# Redesigning a minibinder against Ribonuclease HI

Our target is Ribonuclease HI: MKSINAYTDGSCLGNPGPGGWAVLLRYKNNEKELVGGELDTTNNRMELMAAIMALERLSEPCQIKLHTDSQYVRQGITEWMSGWVRRGWKTAAGDPVKNRDLWERLCAATQRHMVEWCWVKAHNGDSDNERVDVLARGQAMAQRSTVASR

We start from this minibinder: QEMKYKIKIEDGLLKLKVLFKKPLTSEQMEKLFKLVKKYNVQTLLQRDSEDSEESLLGVFVMKVDSDTSKEDLKKAFKKLKKFFEDLVKELQ

In silico complex, binder last:
Amino acid sequence: MKSINAYTDGSCLGNPGPGGWAVLLRYKNNEKELVGGELDTTNNRMELMAAIMALERLSEPCQIKLHTDSQYVRQGITEWMSGWVRRGWKTAAGDPVKNRDLWERLCAATQRHMVEWCWVKAHNGDSDNERVDVLARGQAMAQRSTVASR
Amino acid sequence: QEMKYKIKIEDGLLKLKVLFKKPLTSEQMEKLFKLVKKYNVQTLLQRDSEDSEESLLGVFVMKVDSDTSKEDLKKAFKKLKKFFEDLVKELQ
Repeated sequence: MKSINAYTDGSCLGNPGPGGWAVLLRYKNNEKELVGGELDTTNNRMELMAAIMALERLSEPCQIKLHTDSQYVRQGITEWMSGWVRRGWKTAAGDPVKNRDLWERLCAATQRHMVEWCWVKAHNGDSDNERVDVLARGQAMAQRSTVASR
Repeated sequence: QEMKYKIKIEDGLLKLKVLFKKPLTSEQMEKLFKLVKKYNVQTLLQRDSEDSEESLLGVFVMKVDSDTSKEDLKKAFKKLKKFFEDLVKELQ
């Protein structure tokens, strides 16, 4: 079973606004970057998308150390998920869970792998976390520049 | 590998929380995953990069429905405790 390190980040220039996500996958001496962007999105959605894409990119079950500095992803995974699943993806107040489409997708993707969530503090000095931050921001800017050039 | 544990019912779920004092090696992770499949438990593994001890928190979950009988709950508790006992044995 392959052992993967994944570094993920999302960025958005507004809320909502142009956004981007990035993933850096490392396996032994190999690395791969994945990037994407959306014209009208949010930071939380881009952080979720980065984690989803890191997992969905893997064609076979892997051991994966999944790094993110997203407090939104951390709280969803560690605090909210059990209640959401029990209530059929509704909050305690009975409202539909925000970003339910992406949360369900993330939940399904994590079940395919042995995932170790690695919660990272912003500005921790890790070059790989900084690299995905730059890539995600670059994708958000690319989305904004596409609109401006129209 | 040193481990501390708790078993609790939380949010309608029977949870075994295990604190691994050190990160798991790839070999230990494979042994854990085999046990996870054998006992059919849902698994959340996590660590915090700011934790100076580099400990790993595992949350292992079995569903208990509101309709779960007292007997079935006792079976689930026994199964989850056996999972932990096997985990300790495999990771020593």

Every structure and binding effect you meet here is a computational prediction, and none has been measured.

## Step 1: S26->A + L45->E

In predicted binding, S26->A + L45->E makes the binder far inferior to the parent sequence, which is always our best design so far. Beforehand, binder S26, in the first helix, hydrogen-bonds to target Q63. Binder L45, on the third strand, rests against target E116 and pairs its backbone with target W117.

The variant cannot be placed reliably, so we can only infer that losing a hydroxyl, putting an acid beside E116, or both, is costly. We keep the starting sequence.

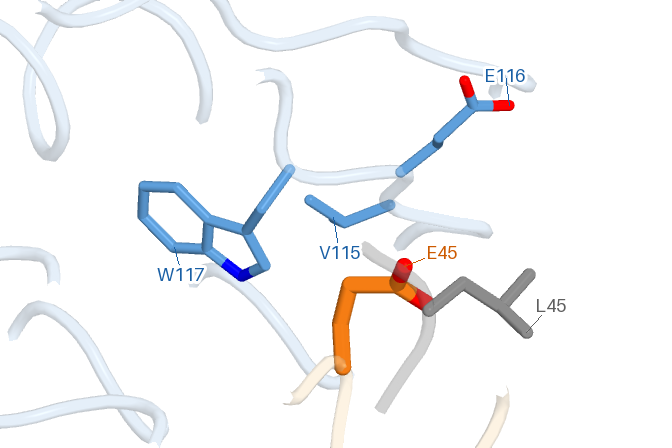
L45->E laid onto the earlier pose near target V115, E116 and W117, with the old side chain gray, the new one orange and target residues blue. Each close-up shows one of several predicted models, with close polar atoms joined by dashes; the description keeps to bonds found in a majority of the models.

## Step 2: L44->I

For L44->I, the model reports improved binding. On the binder's third strand, leucine touches target helix residues I77 and T78, while isoleucine touches only I77. Binder S49 gains contact with target V120, and binder M29 and L45 lose some packing.

The contacts offer no clear explanation, though a beta-branched side chain may suit the strand better. We carry I44 forward.

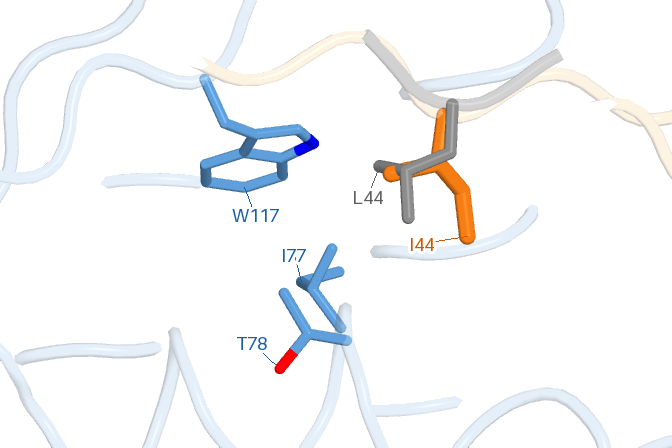
L44->I beside target I77, T78 and W117.

## Step 3: M29->G + R47->E

With the parent sequence as baseline, M29->G + R47->E sharply lowers predicted affinity. Binder R47, on the third strand, forms a salt bridge with target E116 and backbone hydrogen bonds with target W117 and W119. Glutamate brings like charges together, and the W119 bond goes.

In the binder's first helix, glycine gives up M29's packing against target Q63, and the pose shifts. Repulsion is a plausible cause, but this step cannot separate the substitutions. We take neither.

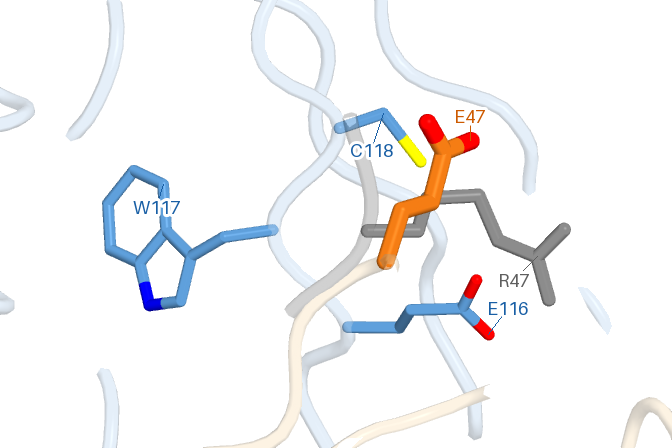
R47->E beside target E116, W117 and C118.

## Step 4: L13->F + Q46->N

The expected effect of L13->F + Q46->N is weaker binding. On the binder's second strand, L13 touches target S82 and R86, whereas phenylalanine keeps only S82. On its third strand, the shorter N46 still hydrogen-bonds to target W119 and adds contact with W117. Neither change is an obvious culprit, and the parent sequence stays.

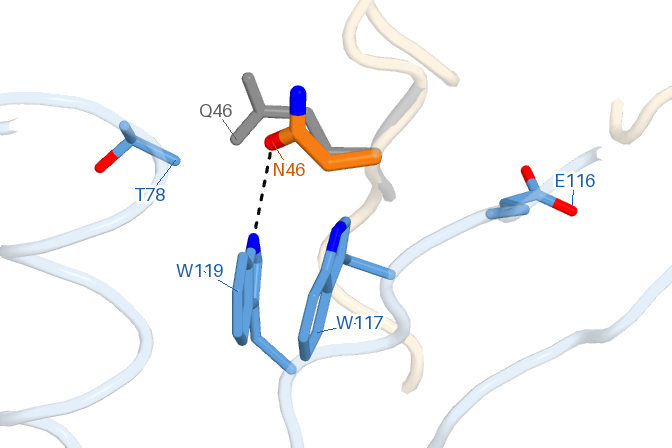
Q46->N among target T78, E116, W117 and W119.

## Step 5: L32->S + Q46->R

With L32->S + Q46->R, the modelled binder appears to bind much less tightly. Serine in the first helix largely gives up L32's hydrophobic contact with target M114, and arginine loses Q46's hydrogen bond to target W119.

Binder R47 and S49 also lose their backbone pairing with W119, and binder D48 loses its salt bridge to target R74. The pair seems to loosen the whole strand, so we discard it.

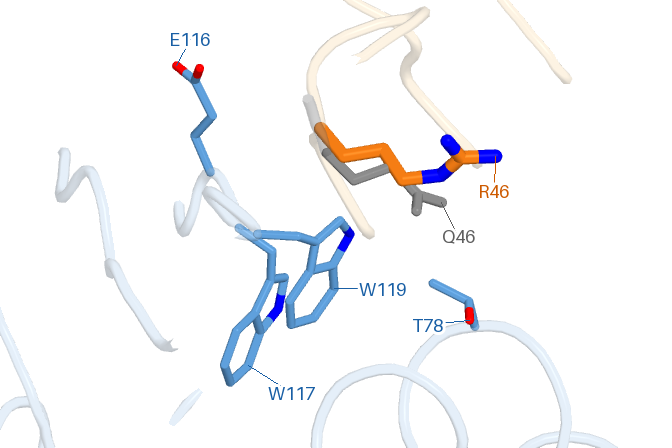
Q46->R among target T78, E116, W117 and W119.

## Step 6: R47->A + L56->M

R47->A + L56->M leaves the binder far inferior to the parent sequence in computed binding. Both original residues meet target E116, R47 through its charge and L56 by packing from the fourth strand. Alanine cannot form that salt bridge, which may matter, but we have no dependable pose to inspect. We keep neither substitution.

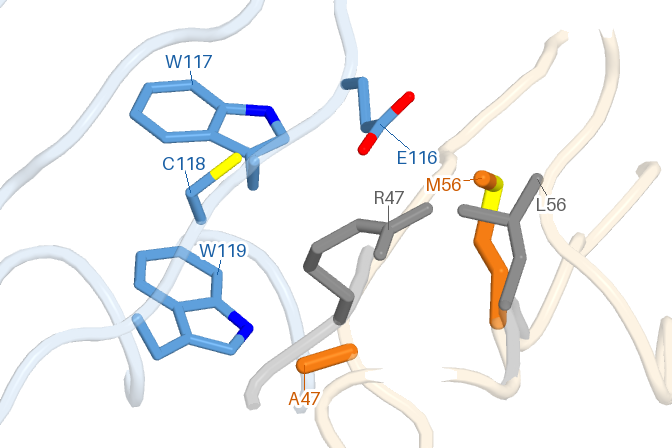
R47->A + L56->M laid onto the earlier pose, beside target E116, W117, C118 and W119.

## Step 7: F60->W + M62->P

The prediction for F60->W + M62->P is improved binding. Neither binder F60, on the fourth strand, nor M62, in a loop, has a steady target contact. Afterward, tryptophan just grazes target S82, and proline still has no lasting partner.

Elsewhere, binder M29 and E30 pick up target M114 as binder L32 lets go. The benefit may be indirect, perhaps through a stiffer loop or altered internal packing. Both substitutions join the parent sequence.

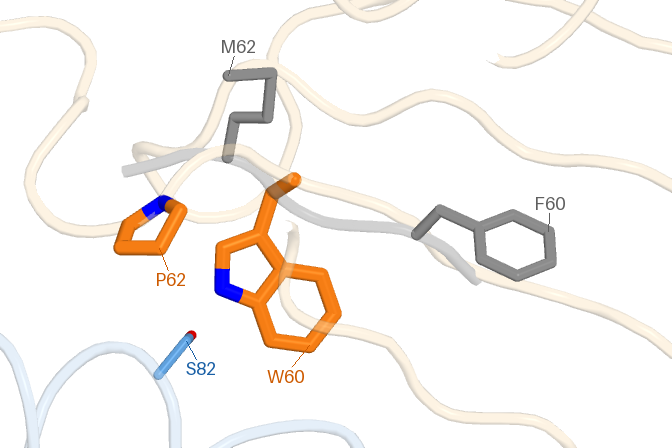
F60->W + M62->P near target S82, with the old binder laid onto the new pose.

## Step 8: M29->G + R47->E

Against this updated baseline, M29->G + R47->E again greatly lowers predicted affinity. Binder position 47 loses its salt bridge to target E116 and its backbone bond to W119. Glycine surrenders M29's packing against target M114, and binder S26 releases target Q63. Both strand and helix seem to suffer, and we leave the pair behind.

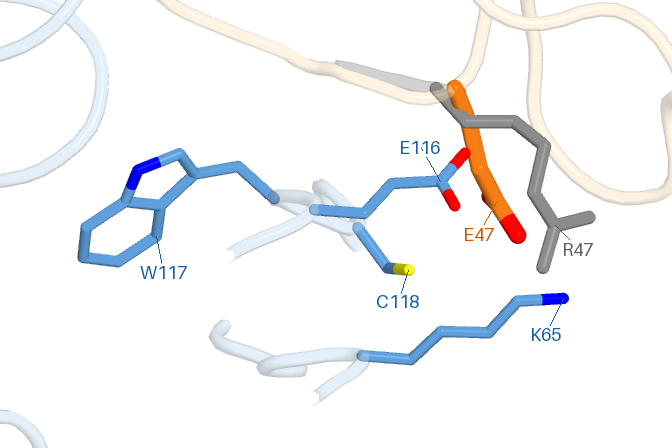
R47->E with target K65, E116, W117 and C118.

## Step 9: G58->R

The likely effect of G58->R, as modelled, is that binding gets weaker. Glycine on the binder's fourth strand has no steady target partner. Arginine reaches the backbone of target T78 with a hydrogen bond, while binder Q46 loses its bond to target W119.

That trade does not settle the cause; the bulky side chain may simply be hard to accommodate. We retain glycine.

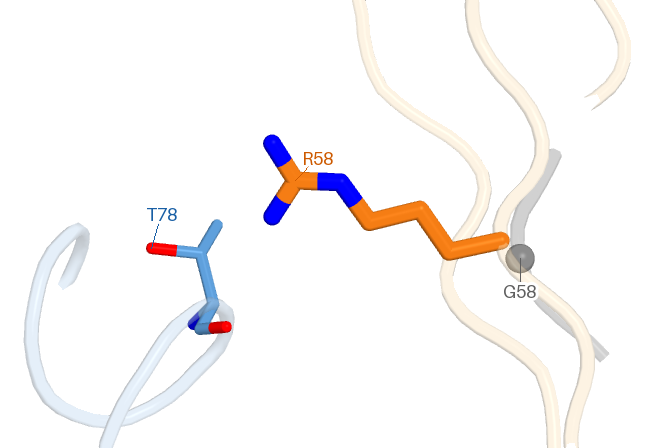
G58->R beside target T78.

## Step 10: Q46->S + S66->D

With Q46->S + S66->D, the binder is predicted to bind about as tightly. Serine at position 46 lies against target W117 and W119 without glutamine's hydrogen bond, and binder loop position 66 makes no steady contact either way. So that hydrogen bond looks dispensable here. The parent sequence is unchanged.

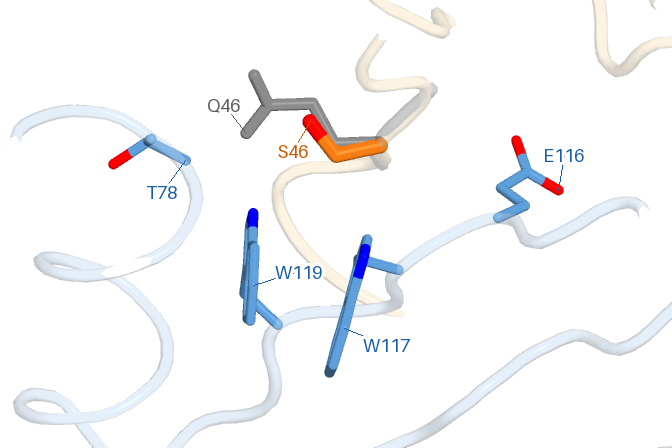
Q46->S among target T78, E116, W117 and W119.

## Step 11: R47->E + E50->P

In modelled binding, R47->E + E50->P falls far below the parent sequence. Binder E50, in the loop after the third strand, lies against target V120, K121 and N124, hydrogen-bonding to the last two. Proline keeps none of this.

The salt bridge from binder R47 to target E116 also goes, and binder positions 47 and 49 lose their backbone pairing with target W119. This end of the strand probably peels away. We drop both.

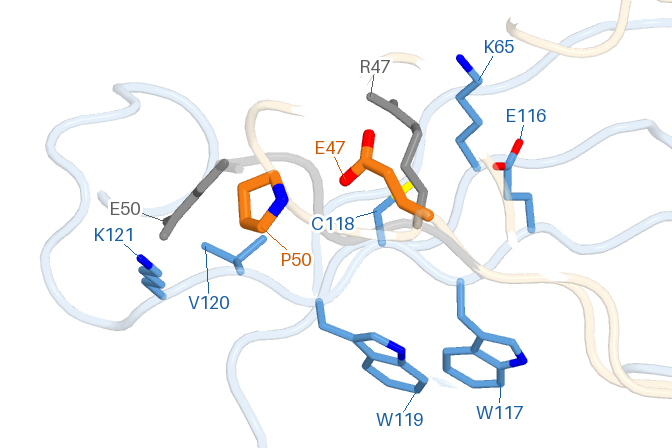
R47->E + E50->P with target K65 and E116 through K121.

## Step 12: L45->W + E50->F

For L45->W + E50->F, the model reports severely impaired binding. Binder W45 keeps the backbone bond to target W117 and reaches target M114, which binder M29 and E30 now leave. F50 touches target K121 but lacks glutamate's hydrogen bonds. Crowding near M114, lost polar contacts, or both could be responsible. We adopt neither.

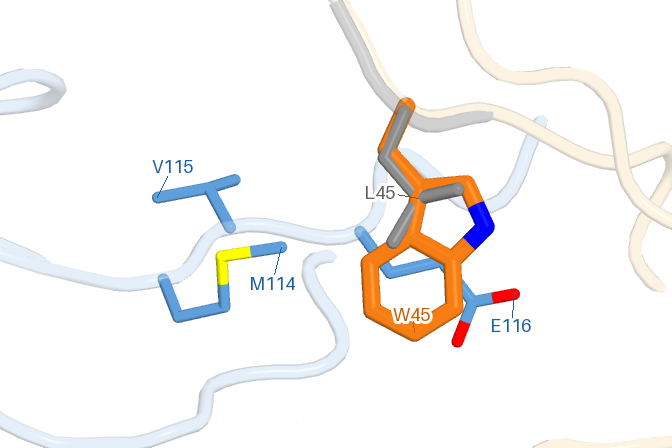
L45->W beside target M114, V115 and E116.

## Step 13: L13->W + S55->R

Relative to the parent sequence, L13->W + S55->R lowers computed affinity a great deal. Binder W13 extends beyond target S82 to V85 and R86. On the binder's fourth strand, R55 replaces serine's hydrogen bond to target E116 with a salt bridge.

That sounds attractive, but target W119 loses both its packing with binder Q46 and its backbone bond with binder R47. The new contacts may come at the expense of strand pairing. We keep the parent sequence.

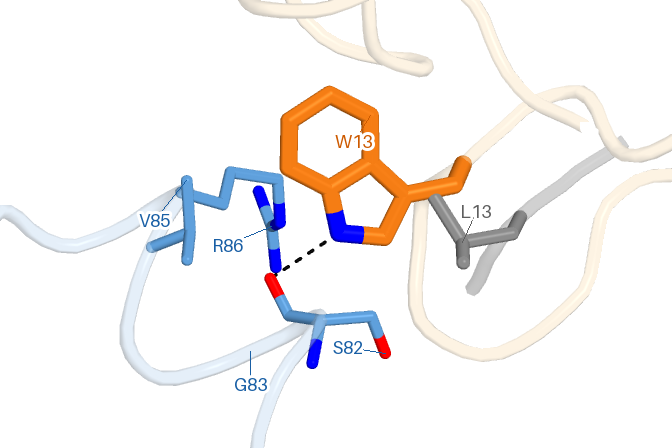
L13->W beside target S82, G83, V85 and R86.

## Step 14: M29->G + Q42->M

The expected effect of M29->G + Q42->M is stronger binding. Binder G29 only skims target M114, where methionine was packed. On the third strand, Q42 has no steady partner, and its replacement merely brushes target Q111.

However, binder L32 regains target M114, and binder E30 and F33 meet target M1. Perhaps the helix settles differently, though we cannot credit either substitution alone. Both go forward. Since glycine is tolerated here, suspicion for steps 3 and 8 shifts toward R47->E.

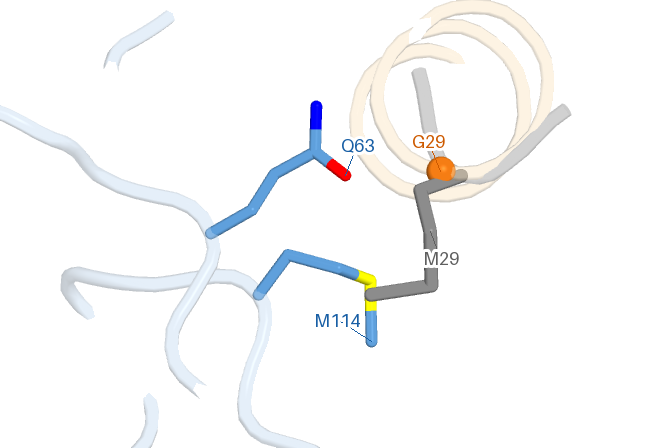
M29->G near target Q63 and M114.

## Step 15: S26->D + R47->E

S26->D + R47->E makes the binder inferior to the parent sequence in predicted binding. Aspartate loses S26's hydrogen bonds to target S3 and Q63. Glutamate again forfeits the bridge to target E116 and the backbone bond to W119, while binder D48 releases target R74. Either substitution could contribute, and we keep neither.

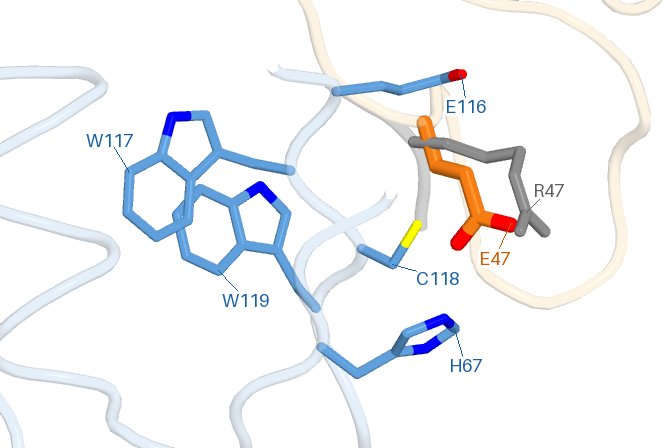
R47->E with target H67 and E116 through W119.

## Step 16: R47->E + G58->R

The model's answer for R47->E + G58->R is impaired binding. Binder E47 keeps the backbone bond to target W117 but loses the links to E116 and W119. Binder R58 scarcely reaches target T78. Because G58->R is already unfavorable alone in step 9, we cannot pin this result on the charge reversal. The parent sequence stands.

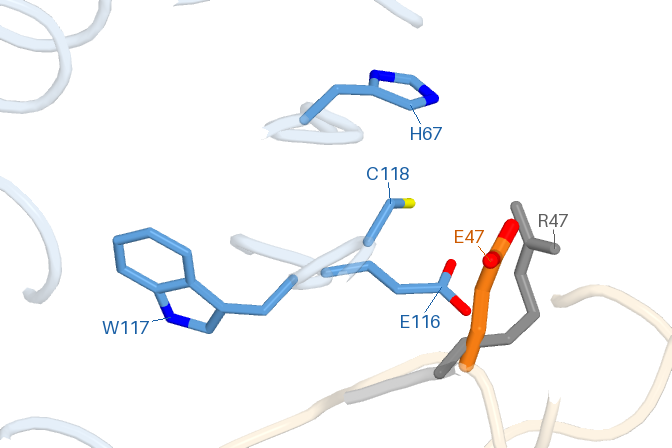
R47->E with target H67, E116, W117 and C118.

## The final design: M29->G + Q42->M + L44->I + F60->W + M62->P

Our best design comes from step 14, and its predicted binding is far better than the start's, with a confidently modelled interface.

Here is its sequence: QEMKYKIKIEDGLLKLKVLFKKPLTSEQGEKLFKLVKKYNVMTILQRDSEDSEESLLGVWVPKVDSDTSKEDLKKAFKKLKKFFEDLVKELQ

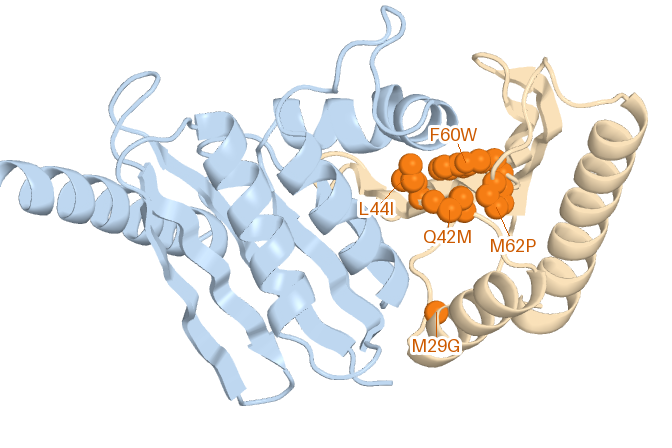
The final complex, with the target pale blue, the binder pale orange and side chains that differ from the start as orange spheres.

So what does this target want? The predictions favor a binder strand whose backbone, at positions 45, 47 and 49, pairs with target W117 and W119. Complementary charges accompany it, with binder R47 facing target E116 and binder D48 facing target R74. Every variant replacing R47 fares worse, although each carries a second substitution.

Along that strand, the predictions favor isoleucine at binder position 44, against target I77, and retain leucine at 45. Position 46 accepts glutamine or serine. In the binder's helix, the favored design has S26 hydrogen-bonding to target Q63 and hydrophobic L32 and F33 covering target M114. Binder W60 with P62, and G29 with M42, are supported only as pairs.

The predictions argue against arginine at binder position 58. With the caution that paired substitutions deserve, they also discourage acids facing target E116, large aromatics at binder positions 13 and 45, and proline or phenylalanine in place of binder E50. Above all, they favor preserving the strand pairing over adding side-chain contacts around it.